The target is small archaeal modifier protein 3, a ubiquitin-like protein. The binding site is a face of its β-sheet together with the bordering loops and the edge of a helix.

Target sequence: MIVVRFFASFRDIVGRKEMDVEYRYGMTVGELLHDLCSASEPLNKACFEDGKLRDYVKLLVNGHNIEFLDGLETVLKDGDVVAVFPPVAGG

Starting design, a 92-residue helical minibinder: SRRRIERLLRQAEARARRLEPYMSPGEIDDVRMTFEVAYMMQEASDMDSLIQFLLGVYGQAASRLRGEDRRRFLVIRDEIIGLLRRVVRLLQ

The two are predicted to dock like this:
């Protein structure tokens, strides 16, 4: 299982603060995100622009920003926690 | 240093609980999940990003407050951020 946590506007879009996603061997962050977005057009619009991940979307794997890993090509492991953060809004 | 970071995070989290009466359910969830992520963080730059996110959430809640409630809220917020900035220094 992969645990996905949605913060702020992403939580509102998805309708829940977290969900369990079945782990597939060799699964990447990019594949996970595309699977989630294929099930939710509003989430897809919030995360992607013209097929590219929006610069202000932050993705953490076990607390590590994917910028310091392999980006969307980061390979997930069973039990990983993926956090999805929107830009700082409304503050 | 890991034990020290966790002690600071627990202190900040305890203070964050005191702000919950002024916050919406969604804001409470955001803050609580932020602390869960913070315990896993190993990079100062990621913790800085979390601090900015928290400032946004607390700013939203504070915008609904007036007078002494707002001042008290902001004092406790500043204590939380101060503790988290000490965590940033320990991660550097």
């Amino acid at each position: 299982m992969i645990v996905v946590r949605f913060f702020a506007s992403f939580r509102d879009i998805v309708g829940r603060k977290e969900m369990d996603v079945e782990y597939r061997y060799g699964m990447t962050v990019g594949e996970l995100l595309h699977d989630l977005c294929s099930a939710s057009e509003p989430l897809n619009k919030a995360c992607f622009e013209d097929g590219k991940l929006r610069d202000y979307v932050k993705l953490l794997v076990n607390g590590h920003n994917i910028e310091f890993l392999d980006g969307l090509e980061t390979v997930l492991k069973d039990g990983d926690v993926v956090a999805v953060f929107p830009p700082v809004a409304g503050g | 240093s890991r034990r020290r970071i966790e002690r600071l995070l627990r202190q900040a989290e305890a203070r964050a609980r005191r702000l919950e009466p002024y916050m919406s359910p969604g804001e409470i969830d955001d803050v609580r999940m932020t602390f869960e992520v913070a315990y896993m963080m190993q990079e100062a730059s990621d913790m800085d990003s979390l601090i900015q996110f928290l400032l946004g959430v607390y700013g939203q809640a504070a915008s609904r407050l007036r007078g002494e409630d707002r001042r008290r809220f902001l004092v406790i917020r500043d204590e939380i951020i101060g503790l988290l900035r000490r965590v940033v220094r320990l991660l550097q």

The site combines hydrophobic target residues, including F7, L60 and F85, with the basic R5, R11, K17 and K58 and a loop that runs through N62, G63, H64 and N65. Binder helices 2 and 3 and the loop joining them lie across this surface. All structures and binding effects described here are computed, and none has been tested by experiment.

## Candidate 1: S45R

S45R, in binder helix 3, gives a far better predicted binder and becomes the current lead. The serine only grazes target F68, whereas arginine packs against it, so the longer reach probably helps. Elsewhere, binder G26 gains a backbone hydrogen bond to target R11 and binder F53 meets target P86, while binder D46 loses its hydrogen bond to the target's N65 backbone.

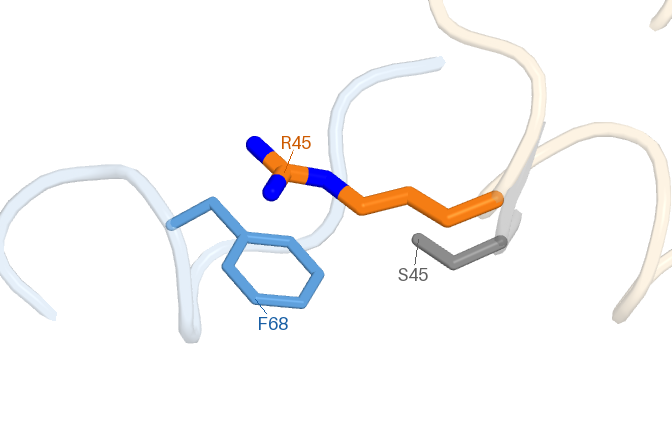
S45R beside target F68, with the old side chain in gray, the new one in orange and the target residue in blue. In every panel, a dashed line is a polar contact in that particular model; some don't hold up in repeat predictions, and the text doesn't count them.

## Candidate 2: E43D and L50F

Combining E43D in the binder's loop with L50F in helix 3 makes a poorer predicted binder than the current lead. Position 43 loses its slight touch on target H64, while F50 rests on target L60 and F85, where leucine only brushed F85. Binder D46 also regains its hydrogen bond. The added contacts do not explain the decline, and neither substitution can be blamed alone.

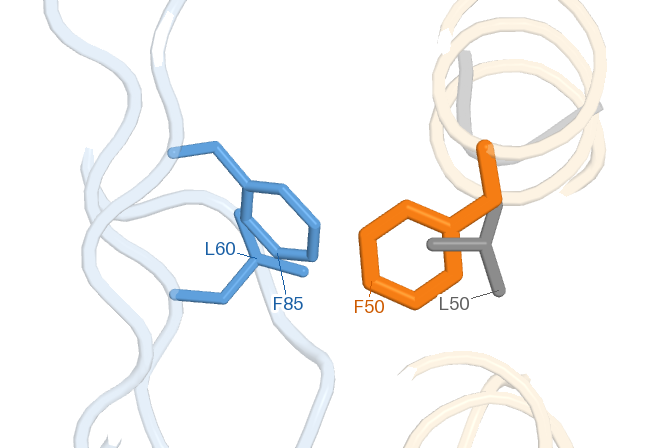
L50F with target L60 and F85.

## Candidate 3: Q52L and F53H

With Q52L and F53H in helix 3, the candidate is a far poorer predicted binder. In the current lead, Q52 lies against target V88, and F53 sits among target F7, A8, F85 and P86. The variant cannot be placed reliably on the target. A polar histidine plausibly suits that hydrophobic patch badly, though Q52L may contribute.

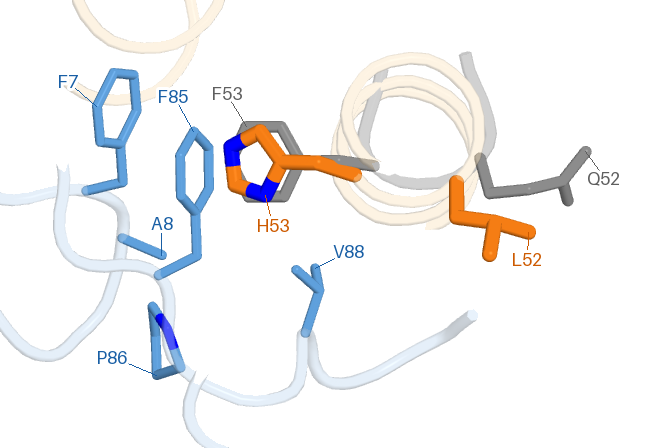
F53H and Q52L with target F7, A8, F85, P86 and V88.

## Candidate 4: E43K

E43K, in the loop, also yields a far poorer predicted binder. Glutamate skims target H64, lysine finds no lasting partner, and binder F53 loses target P86. These small shifts hardly account for the drop; reversing a charge near a largely basic site may matter more.

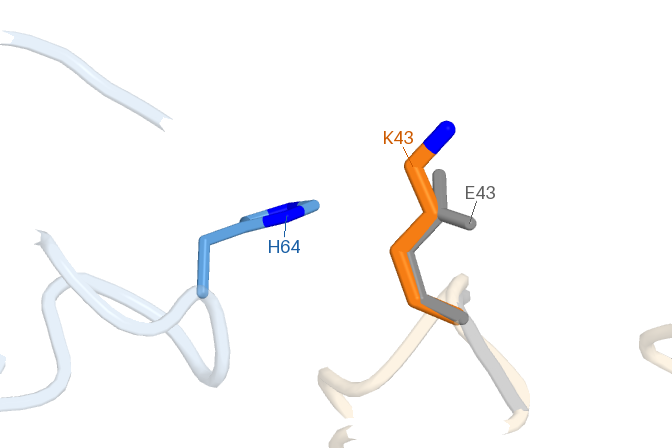
E43K with target H64.

## Candidate 5: S49F

The helix 3 substitution S49F produces a better predicted binder and is carried forward alongside S45R. Serine scarcely reaches target V88, but the ring lies on target K58, L60 and F85. Covering this largely nonpolar surface probably outweighs the contact lost between binder F53 and target P86.

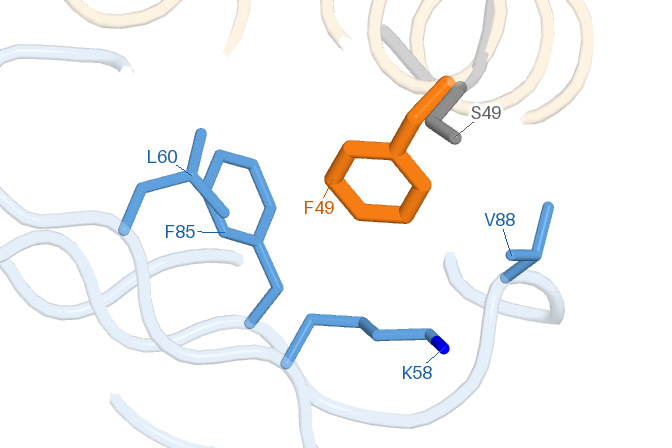
S49F with target K58, L60, F85 and V88.

## Candidate 6: D30E and V37T

Together, D30E and V37T in helix 2 make a far poorer predicted binder. In the current lead, D30 forms a salt bridge with target R11 and a hydrogen bond to the A8 backbone, while V37 lightly touches target F7, L60, G63 and A83. No dependable bound arrangement emerges for the variant. The longer acid may spoil the polar geometry, or threonine's hydroxyl may sit badly in nonpolar surroundings.

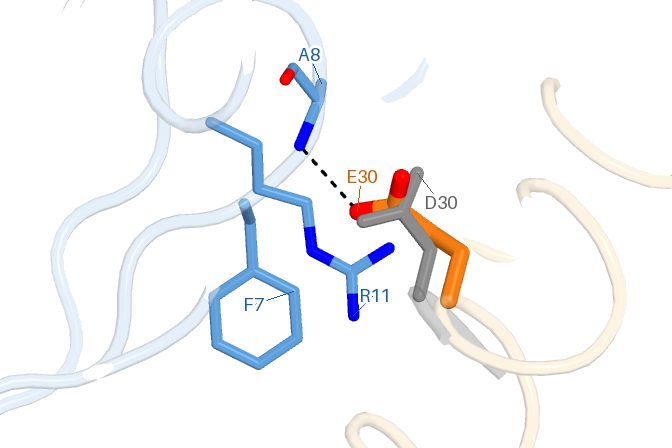
D30E with target F7, A8 and R11.

## Candidate 7: V37F

V37F alone is a poorer predicted binder than the current lead. The ring replaces valine's glancing contacts with packing against target R5, F7, N62, G63, V81 and A83, and binder D30 now meets target F7. However, binder M40 loses target V81 and binder Q42 loses target H64, suggesting that the extra bulk displaces its neighbors.

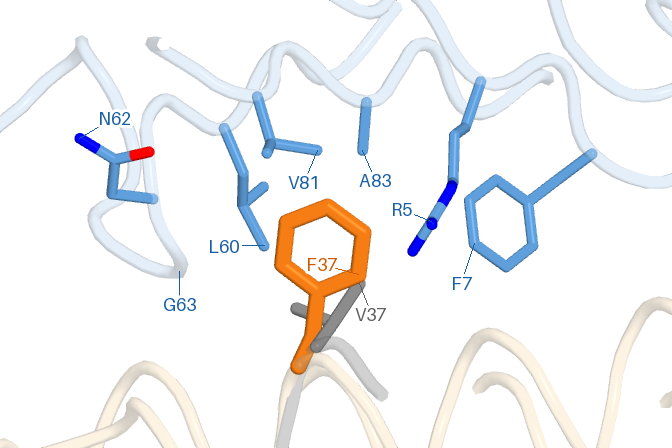
V37F with target R5, F7, L60, N62, G63, V81 and A83.

## Candidate 8: M41V and Q42R

The loop substitutions M41V and Q42R give a better predicted binder, and both join the current lead. Position 41 still sits against target G63, and position 42 against target H64. The unchanged partners reveal neither the reason for the gain nor which substitution supplies it.

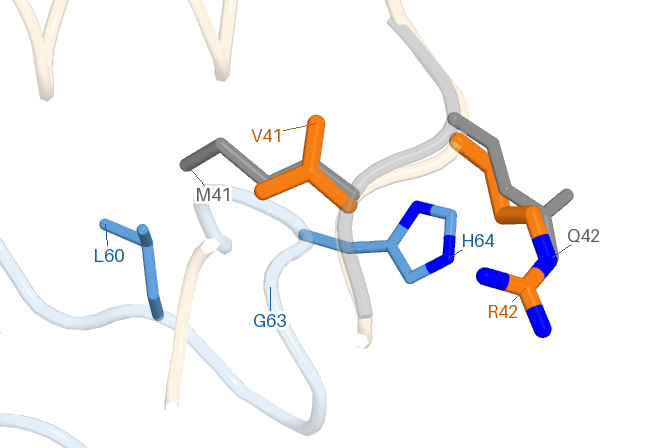
M41V and Q42R with target L60, G63 and H64.

## Candidate 9: D46E

D46E, in helix 3, is about as good a predicted binder as the current lead, which keeps aspartate. In that lead, D46 contacts target H64 and hydrogen-bonds to the N65 backbone. Glutamate does both and adds packing against N65, so either acid appears to serve.

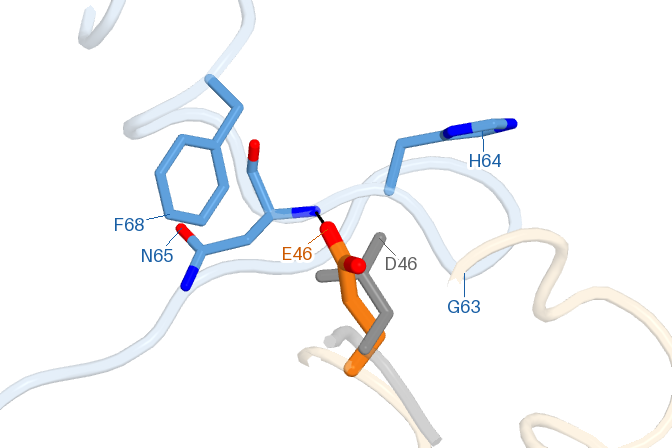
D46E with target G63, H64, N65 and F68.

## Candidate 10: Y39A and R45E

Pairing Y39A in helix 2 with R45E in helix 3 results in a far poorer predicted binder. Position 39 has no persistent target contact either way, and E45 still leans on target F68, so the contacts offer no explanation. Negative charge at 45 may be unfavorable, or the tyrosine may support the binder's own fold.

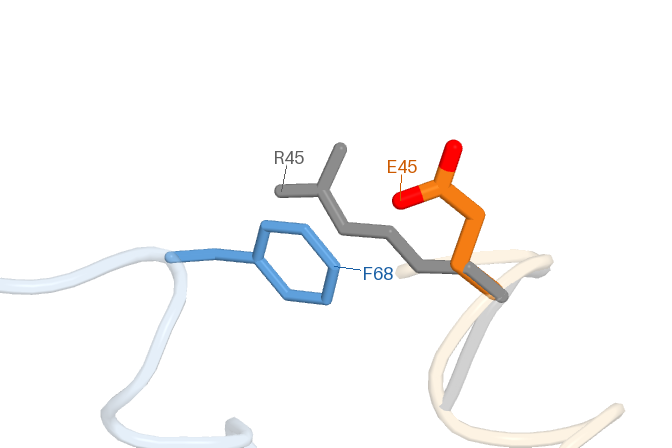
R45E with target F68.

## Candidate 11: D29L

With D29L in helix 2, the design is a poorer predicted binder. Aspartate packs against target K17 and forms a salt bridge with it. Leucine contacts target R11 instead, and binder F53 loses target A8. The missing charge pair is the likely cost.

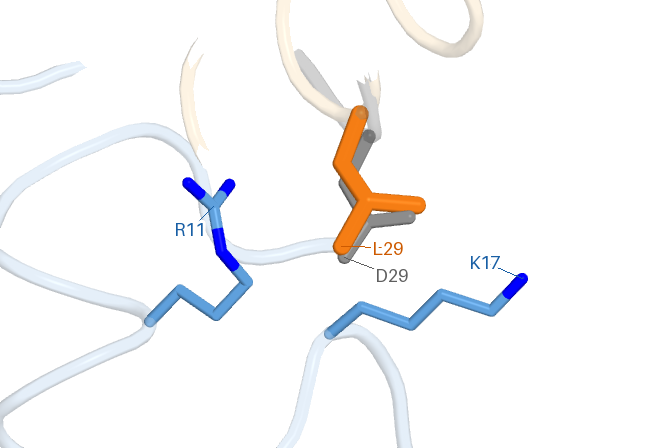
D29L with target R11 and K17.

## Candidate 12: R45Y

R45Y gives a comparable predicted binder, and the current lead retains arginine. Tyrosine keeps the contact with target F68 and adds H64, which gains a hydrogen bond from binder D46 but loses its packing with binder R42. Positive charge therefore seems dispensable at 45, where a large, nonacidic side chain may be enough.

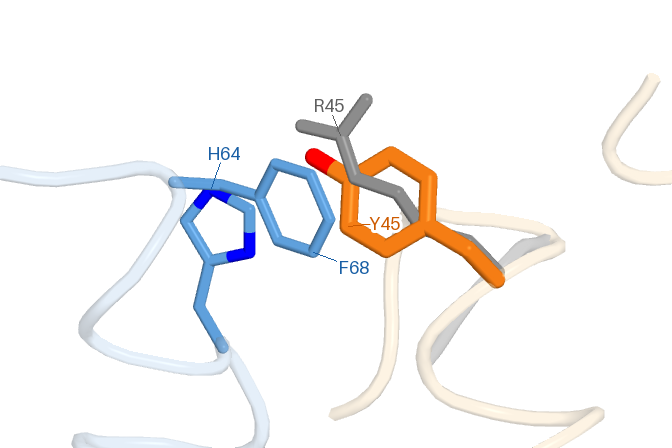
R45Y with target H64 and F68.

## Candidate 13: F49E

F49E turns the current lead into a far poorer predicted binder. Packing against target K58, L60 and F85 disappears, and the glutamate hydrogen-bonds to target N65 while lying close to the acidic target E67. Lost hydrophobic cover and charge repulsion probably both count.

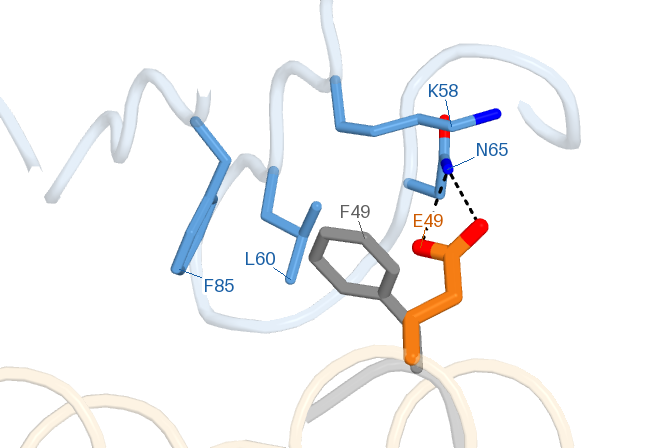
F49E with target K58, L60, N65 and F85.

## Candidate 14: E36Y

In helix 2, E36Y makes a far poorer predicted binder. Glutamate forms a salt bridge with target R5, despite sitting near the like-charged target E18. Tyrosine rests against target R5 and V81, and binder F53 picks up target V88, but this packing apparently cannot replace the ion pair.

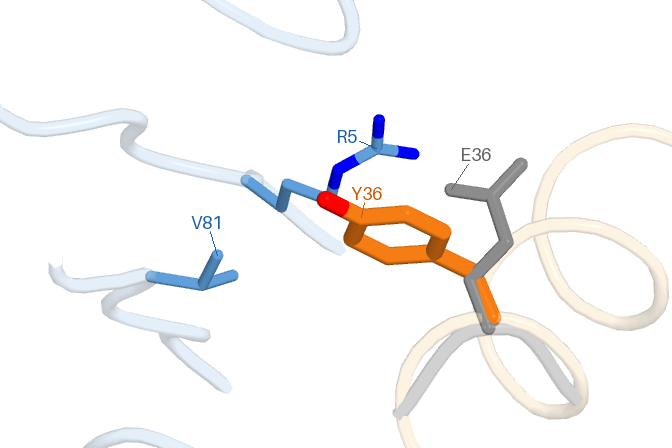
E36Y with target R5 and V81.

## Candidate 15: M33W

The candidate carrying M33W, also in helix 2, is a far poorer predicted binder. Tryptophan keeps methionine's target partners R5, F7 and K17 and adds E18. Meanwhile, binder D29 and E36 lose their packing against target K17 and R5, respectively, which suggests that the large, rigid ring crowds them.

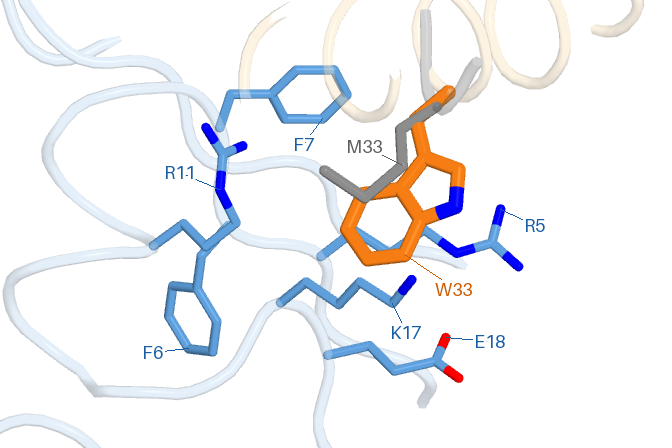
M33W with target R5, F6, F7, R11, K17 and E18.

## Candidate 16: D46A and V87I

D46A in helix 3, combined with V87I in helix 4, yields a poorer predicted binder. Alanine gives up the packing against target H64 and the hydrogen bond to the N65 backbone, and merely grazes G63. Position 87 has no stable target contact in either form, so D46A is the likelier cause, although it is not tested alone.

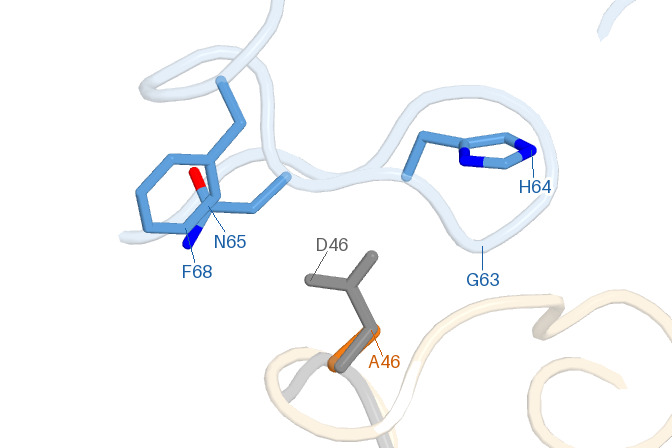
D46A with target G63, H64, N65 and F68.

## The final design and the target's preferences

The best design overall is candidate 8, which carries M41V, Q42R, S45R and S49F. It is a far better predicted binder than the start, and its interface is modeled with confidence.

Final sequence: SRRRIERLLRQAEARARRLEPYMSPGEIDDVRMTFEVAYMVREARDMDFLIQFLLGVYGQAASRLRGEDRRRFLVIRDEIIGLLRRVVRLLQ

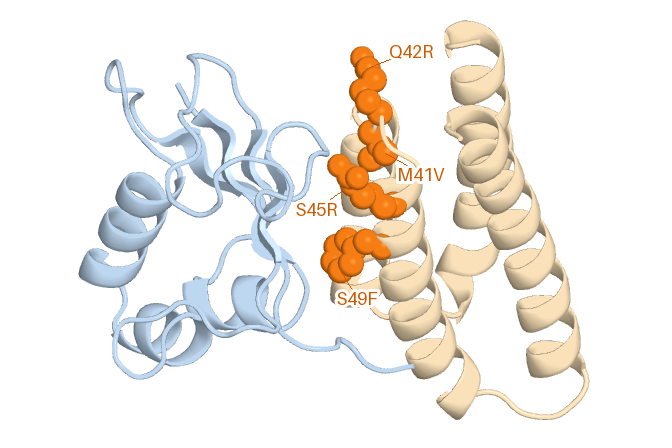
The final complex, with the target in pale blue, the binder in pale orange and the side chains that differ from the start as orange spheres.

Along binder helix 2, the predictions favor acids facing the target's basic residues: D29 with K17, D30 with R11 and E36 with R5. Among these, moderately sized hydrophobic side chains suit positions 33 and 37. Large aromatics there fare worse despite touching more of the target.

On helix 3, the models prefer hydrophobic cover, with binder F49 on target K58, L60 and F85, and binder F53 on target F7, A8 and F85. They also favor arginine or tyrosine at 45 against target F68, and either acid at 46 for the target's N65 backbone. In the binder's loop, V41 and R42 are favored as a pair, with glutamate kept at 43.

The clearest things to avoid, by these predictions, are trading the salt bridges at 29 or 36 for packing, adding bulk at 33 or 37, and placing glutamate at 49 or lysine at 43. The cases against E30, T37, E45, A46, F50 and H53 in the binder are less certain, because each comes with a second substitution.